# Editing a nanobody against Leptospirillum riboflavin synthase

The target was riboflavin synthase from Leptospirillum: MFSGIIETVGVLMETEKKHGGMHLVFGGVSFAGELVIGESIAIDGACMTVVRSDGERMSFDVDLSLETLSVTQMGSWTPGRRVNLERALRLSDRLGGHLVLGHVDDTGWLISRRDEGGTTFLTIGVPIRHASLLIPKGSITVDGISLTVNALSDYPEEESVHVELAIIPHTLSATNIGERKPGDLIHIEFDVVGKYILRAGSIEKSGDGTFRPL

The starting nanobody, numbered sequentially and not by an antibody scheme: QVQLQESGGGLVQPGGSLRLSCAASGFTLGDAHMSWVRQAPGEGREWVSYIMAKYRYKYYADSVKGRFTIARDNVKNTLYLLMDSLKSDDTAVYYCARPVRNPNSLRDISNIDVWGQGTQVTVSS

This is the structural model for those sequences.
């Protein structure tokens, strides 16, 4: 599990297509010498397993399954891409954002950016089928970053919800989010609390404890 | 076999209108992101518009916003580009294009895995 507070921005150094997946090498990783093989790390919000690390080269490696390639953008990345990195939480760690599983739920897209009074506002699109997972002042994860929902607007004709995010200067400098342009696709993870509530609300039990279709 | 075949190009006067069609075969068009890309004489390819897989979200290059409309007919498996108020700067070969499944950006034409053959649009007085 993660907090959605980015520790560092790494750089994709190498990609290698393999039968049954893909191998990636990330560099510029200040904590690489502290990594343990088999440790979980979130890469733009996708939870991955460290398979190799090198503290002197400031690098680590991961292997992508075909499943990961099918649900993330990682298969389309090329060397030079900057990525948000966060190690898995320890029990003593502070939860600075919200509970983040590192499981990408869907793809969002950047619609617009505006700068106002030293704050950057990003508007992203999210498929409208997820509208019940979004509330004003709630949490959402974008490329592994825990962000607060500033505003919501429904666009049924587009089949989307527009989500406005207020991005403070620290988040722009500490993450890759400031590099996003309109039309860019992003990894979305919804708040796990909302997912449990939605699932519980969709199930109807009979008086004998059995499920009934609605 | 995956194919995209454009049609509907031609010669038109400034201020005129055209409708481009792109027949898709070998895949379900509604399950794919789709784009229109154009190439003016002597220039590189320029992204024009896209429509997202499964959704009706559409976006346009600033140069065509308000004048062009991208549309999809899932029954006919056909993509359209409706072009109004055409200008001489719109003269180009127009390509129907399918991005890869999980692209980094729908505006980045380097992420396209299937190209149509193109259809010529000429806007001249």
């Amino acid at each position: 599990m993660f907090s959605g507070i980015i520790e560092t921005v790494g750089v994709l150094m190498e990609t290698e297509k393999k039968h049954g997946g893909m191998h990636l090498v990330f560099g510029g990783v200040s904590f690489a010498g502290e990594l343990v093989i088999g440790e979980s790390i979130a890469i733009d919000g996708a939870c991955m397993t460290v398979v190799r690390s090198d503290g002197e080269r400031m690098s680590f490696d991961v292997d992508l399954s075909l499943e990961t390639l099918s649900v993330t953008q990682m298969g389309s990345w090329t060397p030079g891409r900057r990525v948000n990195l966060e190690r898995a939480l320890r029990l003593s760690d502070r939860l600075g954002g919200h509970l983040v599983l590192g499981h990408v739920d869907d793809t969002g897209w950047l619609i617009s950016r505006r700068d106002e009074g030293g704050t950057t506002f990003l508007t992203i699109g999210v498929p409208i089928r997820h509208a019940s997972l979004l509330i004003p002042k709630g949490s959402i994860t974008v490329d592994g970053i825990s962000l607060t929902v500033n505003a919501l607007s429904d666009y049924p004709e587009e089949e989307s919800v527009h989500v406005e995010l207020a991005i403070i200067p620290h988040t722009l400098s500490a993450t890759n989010i400031g590099e996003r342009k309109p039309g860019d696709l992003i990894h979305i993870e919804f708040d796990v609390v909302g997912k449990y509530i939605l699932r519980a609300g969709s199930i109807e039990k009979s008086g004998d404890g059995t499920f009934r279709p609605l | 076999q995956v194919q995209l075949q454009e049609s509907g190009g031609g010669l038109v006067q400034p201020g005129g209108s055209l409708r481009l069609s792109c027949a898709a075969s070998g895949f379900t068009l509604g399950d794919a992101h789709m784009s229109w890309v154009r190439q003016a004489p002597g220039e590189g390819r320029e992204w024009v518009s896209y429509i997202m897989a499964k959704y009706r979200y559409k976006y346009y290059a600033d140069s065509v916003k308000g004048r062009f409309t991208i549309a999809r007919d899932n029954v006919k498996n056909t993509l359209y580009l409706l072009m109004d108020s055409l200008k001489s700067d719109d003269t180009a070969v127009y390509y129907c294009a399918r991005p890869v499944r999980n692209p980094n950006s729908l505006r980045d034409i380097s992420n396209i895995d299937v190209w149509g053959q193109g259809t010529q649009v000429t806007v001249s007085s």

None of these binders was made or tested, so every structure and binding effect is a prediction.

## Step 1

Once p.Arg56Glu, p.Tyr57Trp, p.Ser105Asp and p.Leu106Pro were introduced, the binder was predicted to hold the target far more loosely. The starting design remained the parent sequence, the base for further edits.

Binder Arg56 had rested against target Glu158 and Glu159, and binder Ser105 had hydrogen-bonded to target Asp184, so the new acids may have been repelled. Proline also lacks the amide hydrogen that binder Leu106 could offer target Gly183. The variant could not be placed reliably, leaving the cause uncertain.

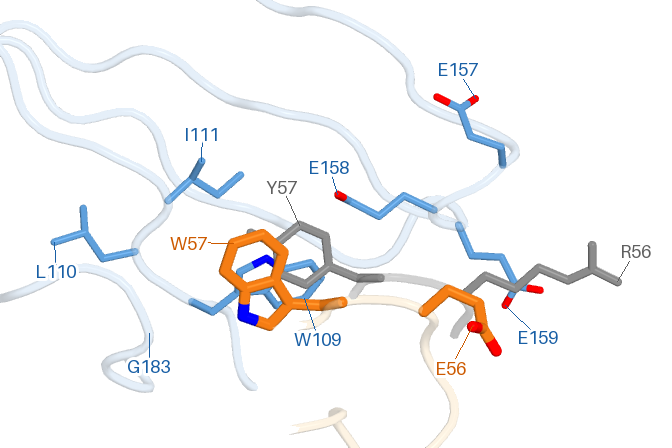
The p.Tyr57Trp and p.Arg56Glu edits, with old side chains gray, new ones orange, and target residues including Trp109, Glu158 and Glu159 blue. The close-ups each come from a single predicted structure, whose polar contacts are dashed; the text goes by what most predictions agree on, which may be fewer bonds.

## Step 2

Under p.Tyr55Val and p.Pro103Ala, predicted affinity went up, and both edits were carried forward.

In the binder's CDR2 loop, Tyr55 had touched target Pro127 and hydrogen-bonded to target Arg129, whereas the smaller valine lay against target Pro127 and Glu159. In CDR3, Ala103 kept the backbone bond to target Gln73 but lost proline's contact with target Leu185. Nearby, binder Arg101 gained a bond to the target backbone while binder Asn102 lost such bonds. This step alone could not apportion the credit.

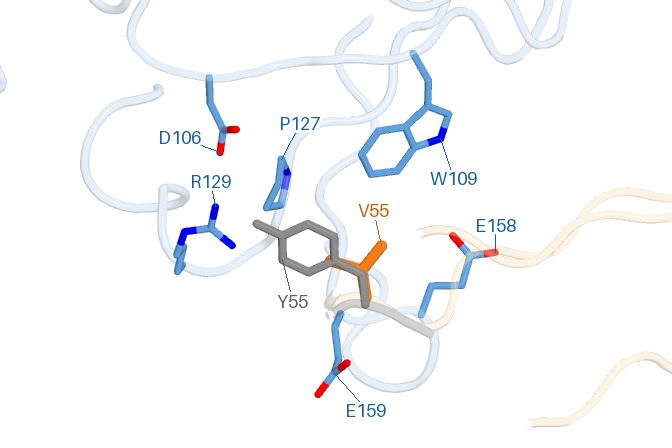
The p.Tyr55Val edit with target Pro127, Arg129 and Glu159.

## Step 3

Our model estimated that p.Val55Tyr greatly diminished binding, so valine stayed.

Binder Val55 had fitted against target Pro127 and Glu159, but restoring tyrosine left no dependable binding geometry. This reversal isolated position 55: with Ala103 in the binder, valine was strongly preferred, perhaps for its compactness. Tyrosine had been accommodated alongside Pro103, so its cost may have depended on the rest of the binder.

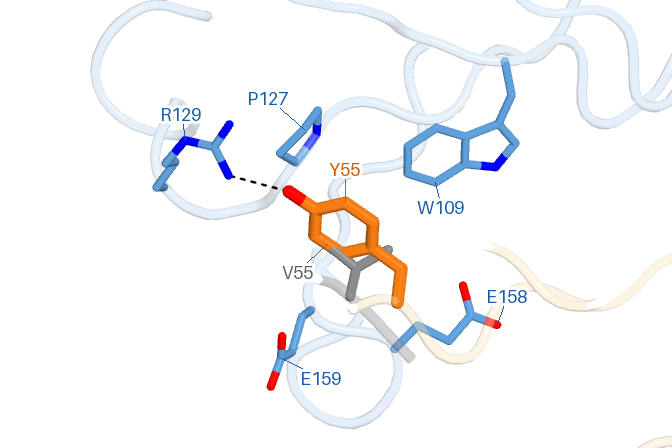
The p.Val55Tyr edit with target Trp109, Pro127 and Glu159.

## Step 4

Introduced into this binder, p.Tyr57Val was a large setback for predicted binding and was discarded.

The binder's Tyr57 had lain against target Trp109, Ile111 and Glu158, pairing backbones with the last. Valine lost that bond and the contact with Ile111. New hydrogen bonds from binder Tyr50 and Tyr59 did not compensate, suggesting that this surface needed the reach and flat face of an aromatic ring.

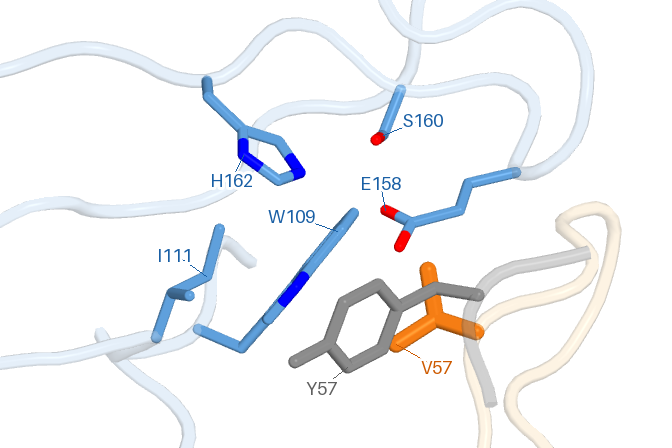
The p.Tyr57Val edit with target Trp109, Ile111 and Glu158.

## Step 5

Against the parent sequence, p.Val55His, p.Asn102Gly, p.Ala103Pro and p.Ile112Leu were predicted to make a much poorer binder. None was kept.

No trustworthy complex emerged. Histidine may have fitted badly where binder Val55 met target Pro127, and glycine removed the side chain touching target Gln73, possibly loosening CDR3. Binder Ile112 had no stable contact to lose.

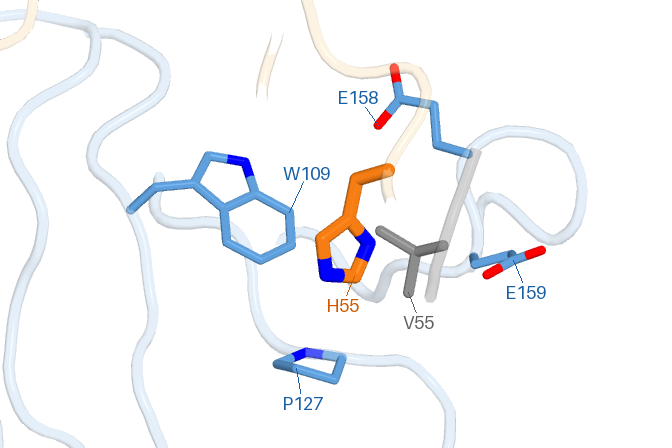
The p.Val55His edit with target Trp109, Pro127 and Glu159.

## Step 6

Once p.Lys54Arg, p.Arg56Tyr, p.Tyr59Val and p.Asn102Ser were in place, the modelled binder held the target much more loosely, and the parent sequence stood.

Binder position 56 lost its salt bridge to target Glu159, and position 59 no longer reached target Pro182, while position 54 stayed peripheral. Binder Ser102 hydrogen-bonded to target Gln73 and Ser76, but its loop neighbours lost bonds to those same residues. The combined losses probably outweighed the gains.

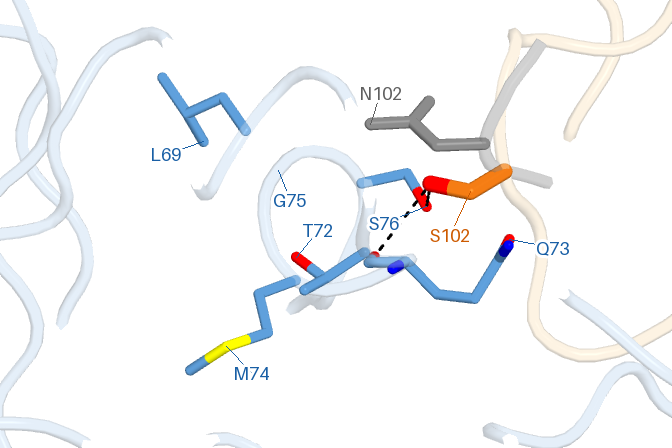
The p.Asn102Ser edit with target Gln73 and Ser76.

## Step 7

Under p.His33Leu, computed affinity fell sharply, so histidine was retained.

His33, in the binder's CDR1, had only grazed target Leu185, and leucine made no lasting contact. Binder Arg56 and Asn102 even gained hydrogen bonds. The contacts did not explain this loss, a reminder that a lightly engaged residue is not necessarily free to change.

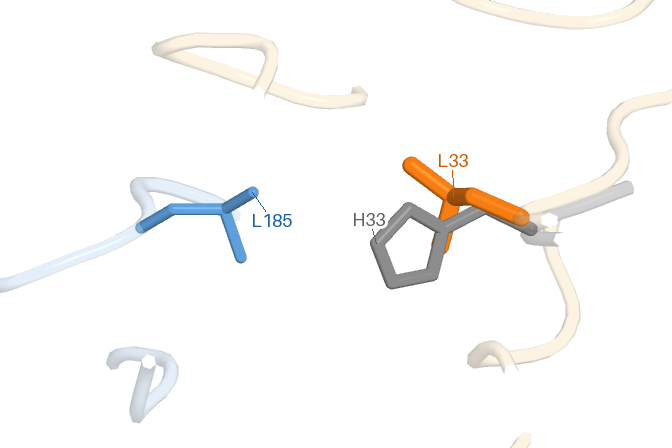
The p.His33Leu edit with target Leu185.

## Step 8

Our model estimated that p.Val55Lys with p.Arg56His severely weakened binding. Both were dropped.

Lysine put a long, charged chain where binder Val55 had met target Pro127, and histidine was unlikely to preserve arginine's salt bridge to target Glu159. Poor fit at position 55 would agree with step 3, but the variant's placement was too uncertain to confirm it.

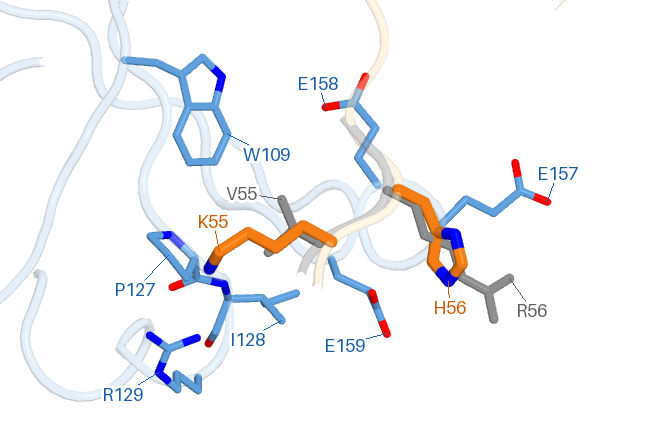
The p.Val55Lys and p.Arg56His edits, laid onto the parent sequence's pose, with target Pro127, Glu158 and Glu159.

## Step 9

Introduced on its own, p.Asn104Thr was a predicted improvement for binding and joined the parent sequence.

Binder Asn104 had hydrogen-bonded to target Ser76, Trp77 and Arg81. Threonine gave these up and kept only the backbone pairing with target Leu185, so the contacts did not account for the gain. Polar groups must shed water to bond at an interface, and asparagine may not have repaid that cost. Alternatively, branched threonine may have steadied the loop.

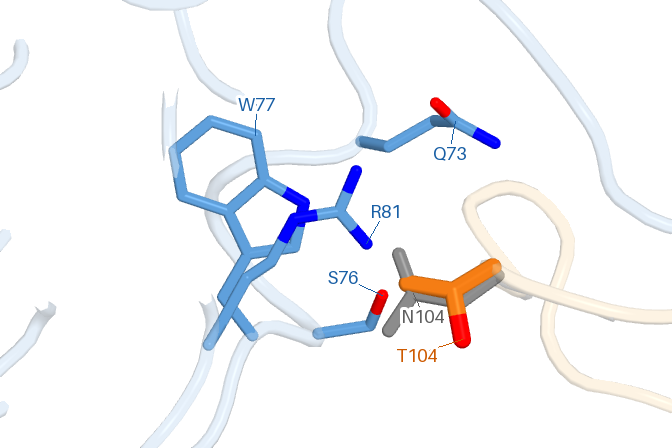
The p.Asn104Thr edit with target Ser76, Trp77 and Arg81.

## Step 10

Against the parent sequence, p.Tyr50Asn, p.Arg56His, p.Val100Tyr and p.Ser105Tyr were expected to leave a far poorer binder and were set aside.

Binder Asn50 no longer reached target Gly183, His56 lacked the salt bridge to target Glu159, and Tyr100 found no steady partner. Binder Tyr105 hydrogen-bonded to target Arg81 in place of Asp184, while binder Leu106 lost its backbone bond to target Gly183. A weakened grip around that glycine was one plausible cause.

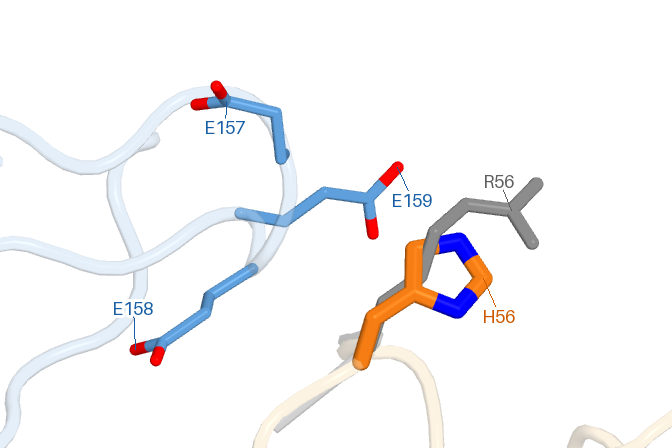
The p.Arg56His edit with target Glu157, Glu158 and Glu159.

## Step 11

Once p.Gly30Arg, p.Met52Val, p.Tyr57Phe and p.Arg107Ile were introduced, the binder was predicted to hold the target more tightly. All were carried forward.

Binder Arg30 formed a salt bridge with target Glu159, and binder Val52 kept target Trp109 while releasing Leu185. Binder Phe57 retained the ring's contacts, added target His162 and paired backbones with target Glu158. At binder position 107, isoleucine leaned on target Gly183, whereas arginine had bonded to the Pro182 backbone.

Binder His33 and Val55 also settled against target Leu185 and Trp109, respectively, although binder Ser105 lost its hold on target Asp184. Better nonpolar packing may have driven the gain, but no edit was isolated.

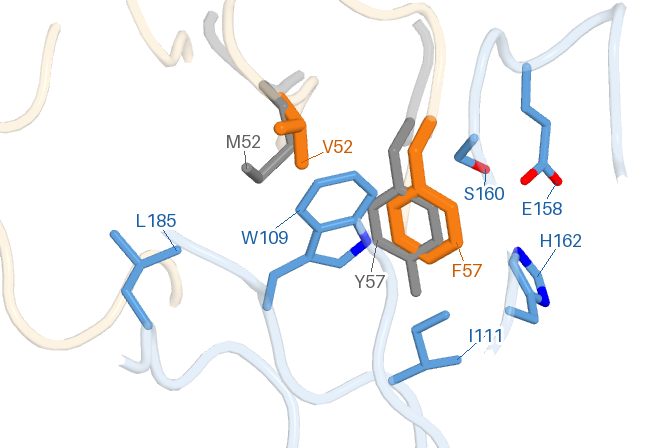
The p.Tyr57Phe and p.Met52Val edits with target Trp109, Ile111, His162 and Leu185.

## Step 12

Under p.Val52Met, p.Val100Ile, p.Ala103Thr and p.Thr104Asn, predicted affinity went down, leaving the parent sequence in place.

Binder Met52 still met target Trp109, and binder Ile100 and Asn104 engaged target Ser76. However, binder Thr103 lost the backbone bond to target Gln73, and packing against target Leu185 and His162 was reduced. The decline agreed with the earlier preference for threonine at 104, though any of these edits could have contributed.

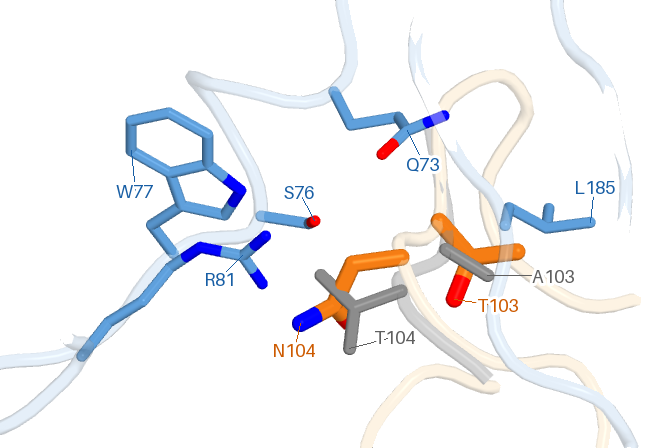
The p.Thr104Asn and p.Ala103Thr edits with target Gln73, Ser76 and Leu185.

## Step 13

Our model estimated that p.Tyr50Trp, p.Arg56Asn, p.Tyr59Lys and p.Arg101Lys left binding about the same, so they were not adopted.

Binder Trp50 added contact with target Trp109, and binder Lys59 exchanged target Pro182 for a bond to the Ile111 backbone. Binder Asn56 lost the salt bridge but stayed paired with target Glu158, while binder Lys101 lost arginine's bonds to target Leu69 and Ser70. Gains and losses may have cancelled.

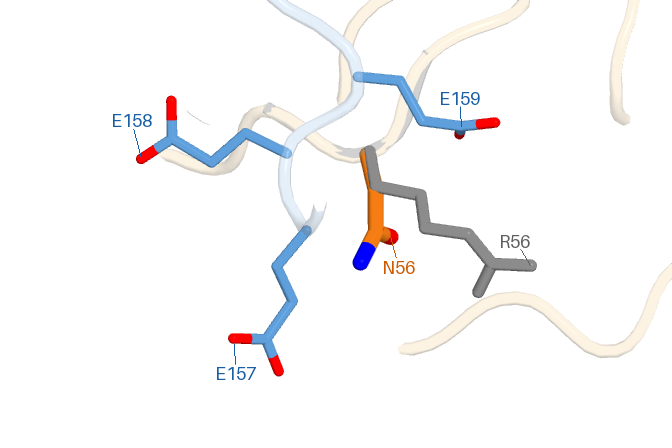
The p.Arg56Asn edit with target Glu157, Glu158 and Glu159.

## Step 14

Introduced together, p.Phe57Trp and p.Asn102Tyr were a setback for modelled binding and were rejected.

Binder Trp57 touched the same residues as phenylalanine but lost the backbone bond to target Glu158. Binder Tyr102 spread along the target from Ser70 to Gln73, and binder Lys54 came close to target Arg129, another positive charge. The larger rings may have shifted the binder enough to offset their added surface.

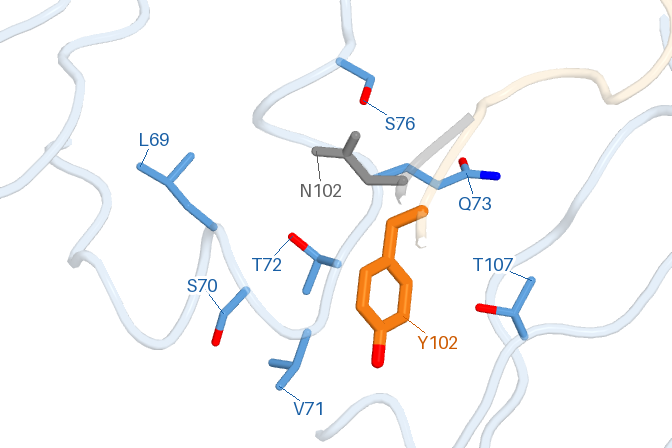
The p.Asn102Tyr edit with target Ser70, Val71, Thr72 and Gln73.

## Step 15

Against the parent sequence, p.Arg30Asn and p.Asn102Leu were predicted to leave binding essentially unchanged. Neither was kept.

Binder Asn30 lost the salt bridge to target Glu159. Binder Leu102 covered target Ser70, Val71 and Thr72 instead of Gln73, preserving the backbone bond to target Ser76. Either the bridge was worth little or the new packing made up for it.

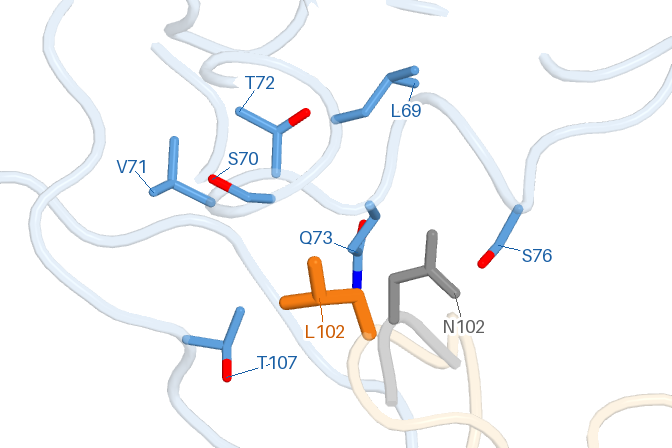
The p.Asn102Leu edit with target Ser70, Val71, Thr72 and Ser76.

## Step 16

Once p.Arg30Lys, p.His33Arg, p.Arg56Gln and p.Ser105Met were in place, the binder was expected to hold the target far more loosely, and the edits were discarded.

The variant had no convincing bound arrangement. Both replaced arginines had bridged to target Glu159, but each bridge had been lost before without net harm. Suspicion therefore fell more on the new charge at binder position 33, beside target Leu185, or the added bulk at 105, beside target Asp184.

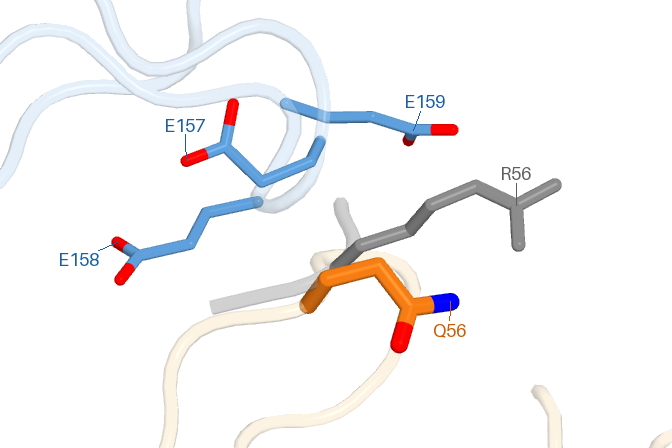
The p.Arg56Gln edit with target Glu157, Glu158 and Glu159.

## Step 17

Under p.Val55Gln, p.Phe57Gln, p.Tyr59Phe and p.Ile107Asp, computed affinity dropped steeply, and the parent sequence was retained.

The glutamines replaced nonpolar side chains that had covered target Trp109, and aspartate put a charge where isoleucine had touched target Gly183. Binder position 59, beside target Pro182, kept a ring. Lost hydrophobic packing was a likely cause, though the complex could not be modelled with confidence.

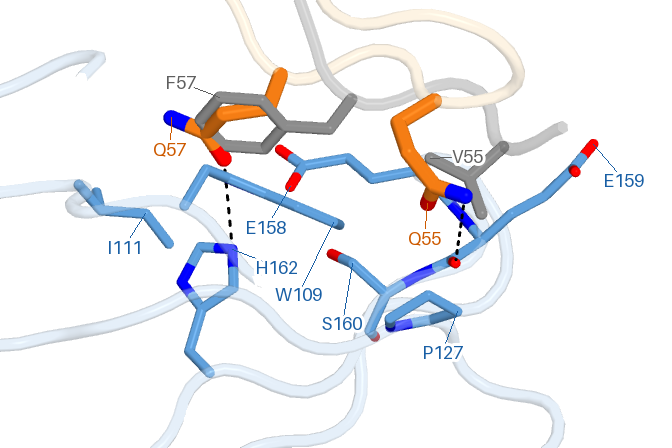
The p.Phe57Gln and p.Val55Gln edits with target Trp109, Ile111 and Pro127.

## Step 18

Our model estimated that p.Arg30Lys, p.Lys54Arg, p.Arg56His and p.Phe57Tyr did not appreciably change binding, so the parent sequence stayed.

Binder positions 30 and 56 both lost their salt bridges to target Glu159, which binder Arg54 only brushed. Binder His56 kept its backbone bond to target Glu158, while binder Tyr57 lost its own but preserved the ring's packing. This suggested that aromatic packing mattered more here than charge pairing.

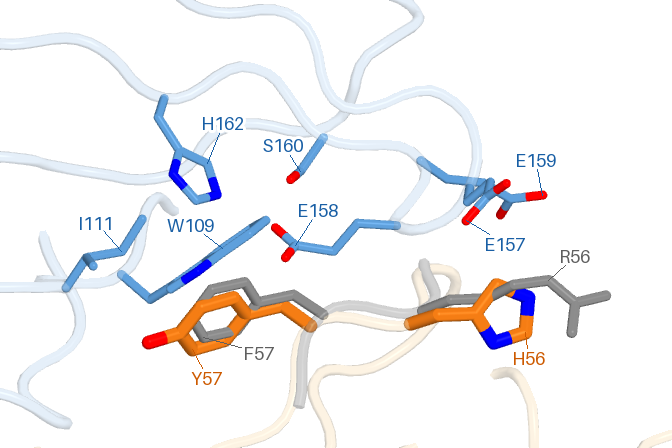
The p.Phe57Tyr and p.Arg56His edits with target Trp109, Glu158, Glu159 and His162.

## What the predictions favored

The best design came from step 11 and was predicted to bind far better than the start. It carried p.Gly30Arg, p.Met52Val, p.Tyr55Val, p.Tyr57Phe, p.Pro103Ala, p.Asn104Thr and p.Arg107Ile.

Its sequence was: QVQLQESGGGLVQPGGSLRLSCAASGFTLRDAHMSWVRQAPGEGREWVSYIVAKVRFKYYADSVKGRFTIARDNVKNTLYLLMDSLKSDDTAVYYCARPVRNATSLIDISNIDVWGQGTQVTVSS

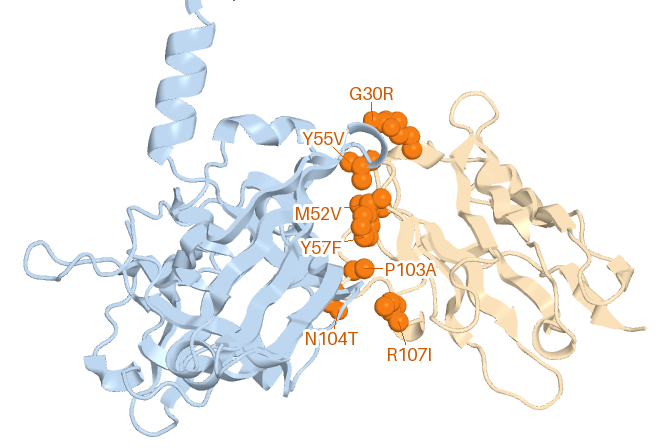
The final complex, with the target pale blue, the binder pale orange and side chains that differ from the start as orange spheres.

In CDR2, the predictions favored nonpolar cover for target Trp109, Ile111 and Pro127: compact valine at binder position 55 and phenylalanine or tyrosine at 57, with Val52 alongside. Binder position 56 paired backbones with target Glu158 and accepted arginine, asparagine or histidine in some combinations. Salt bridges to target Glu159 appeared dispensable.

In CDR3, they favored backbone bonds from binder positions 102, 103, 104 and 106 to target Ser76, Gln73, Leu185 and Gly183, respectively. Threonine was preferred to asparagine at 104, and the best design kept small residues at 103 and 105. Binder His33, Tyr50, Tyr59 and Ile107 completed the packing along the target from Pro182 to Leu185.

The clearest things to avoid in the binder were leucine at 33, valine at 57 and tyrosine at 55 alongside Ala103. Combined edits argued, less firmly, against polar residues at 55, glutamine or tryptophan at 57, proline at 106, and acids facing the target's acidic residues. Overall, the predictions favored close fit and preserved backbone pairing over additional side-chain hydrogen bonds.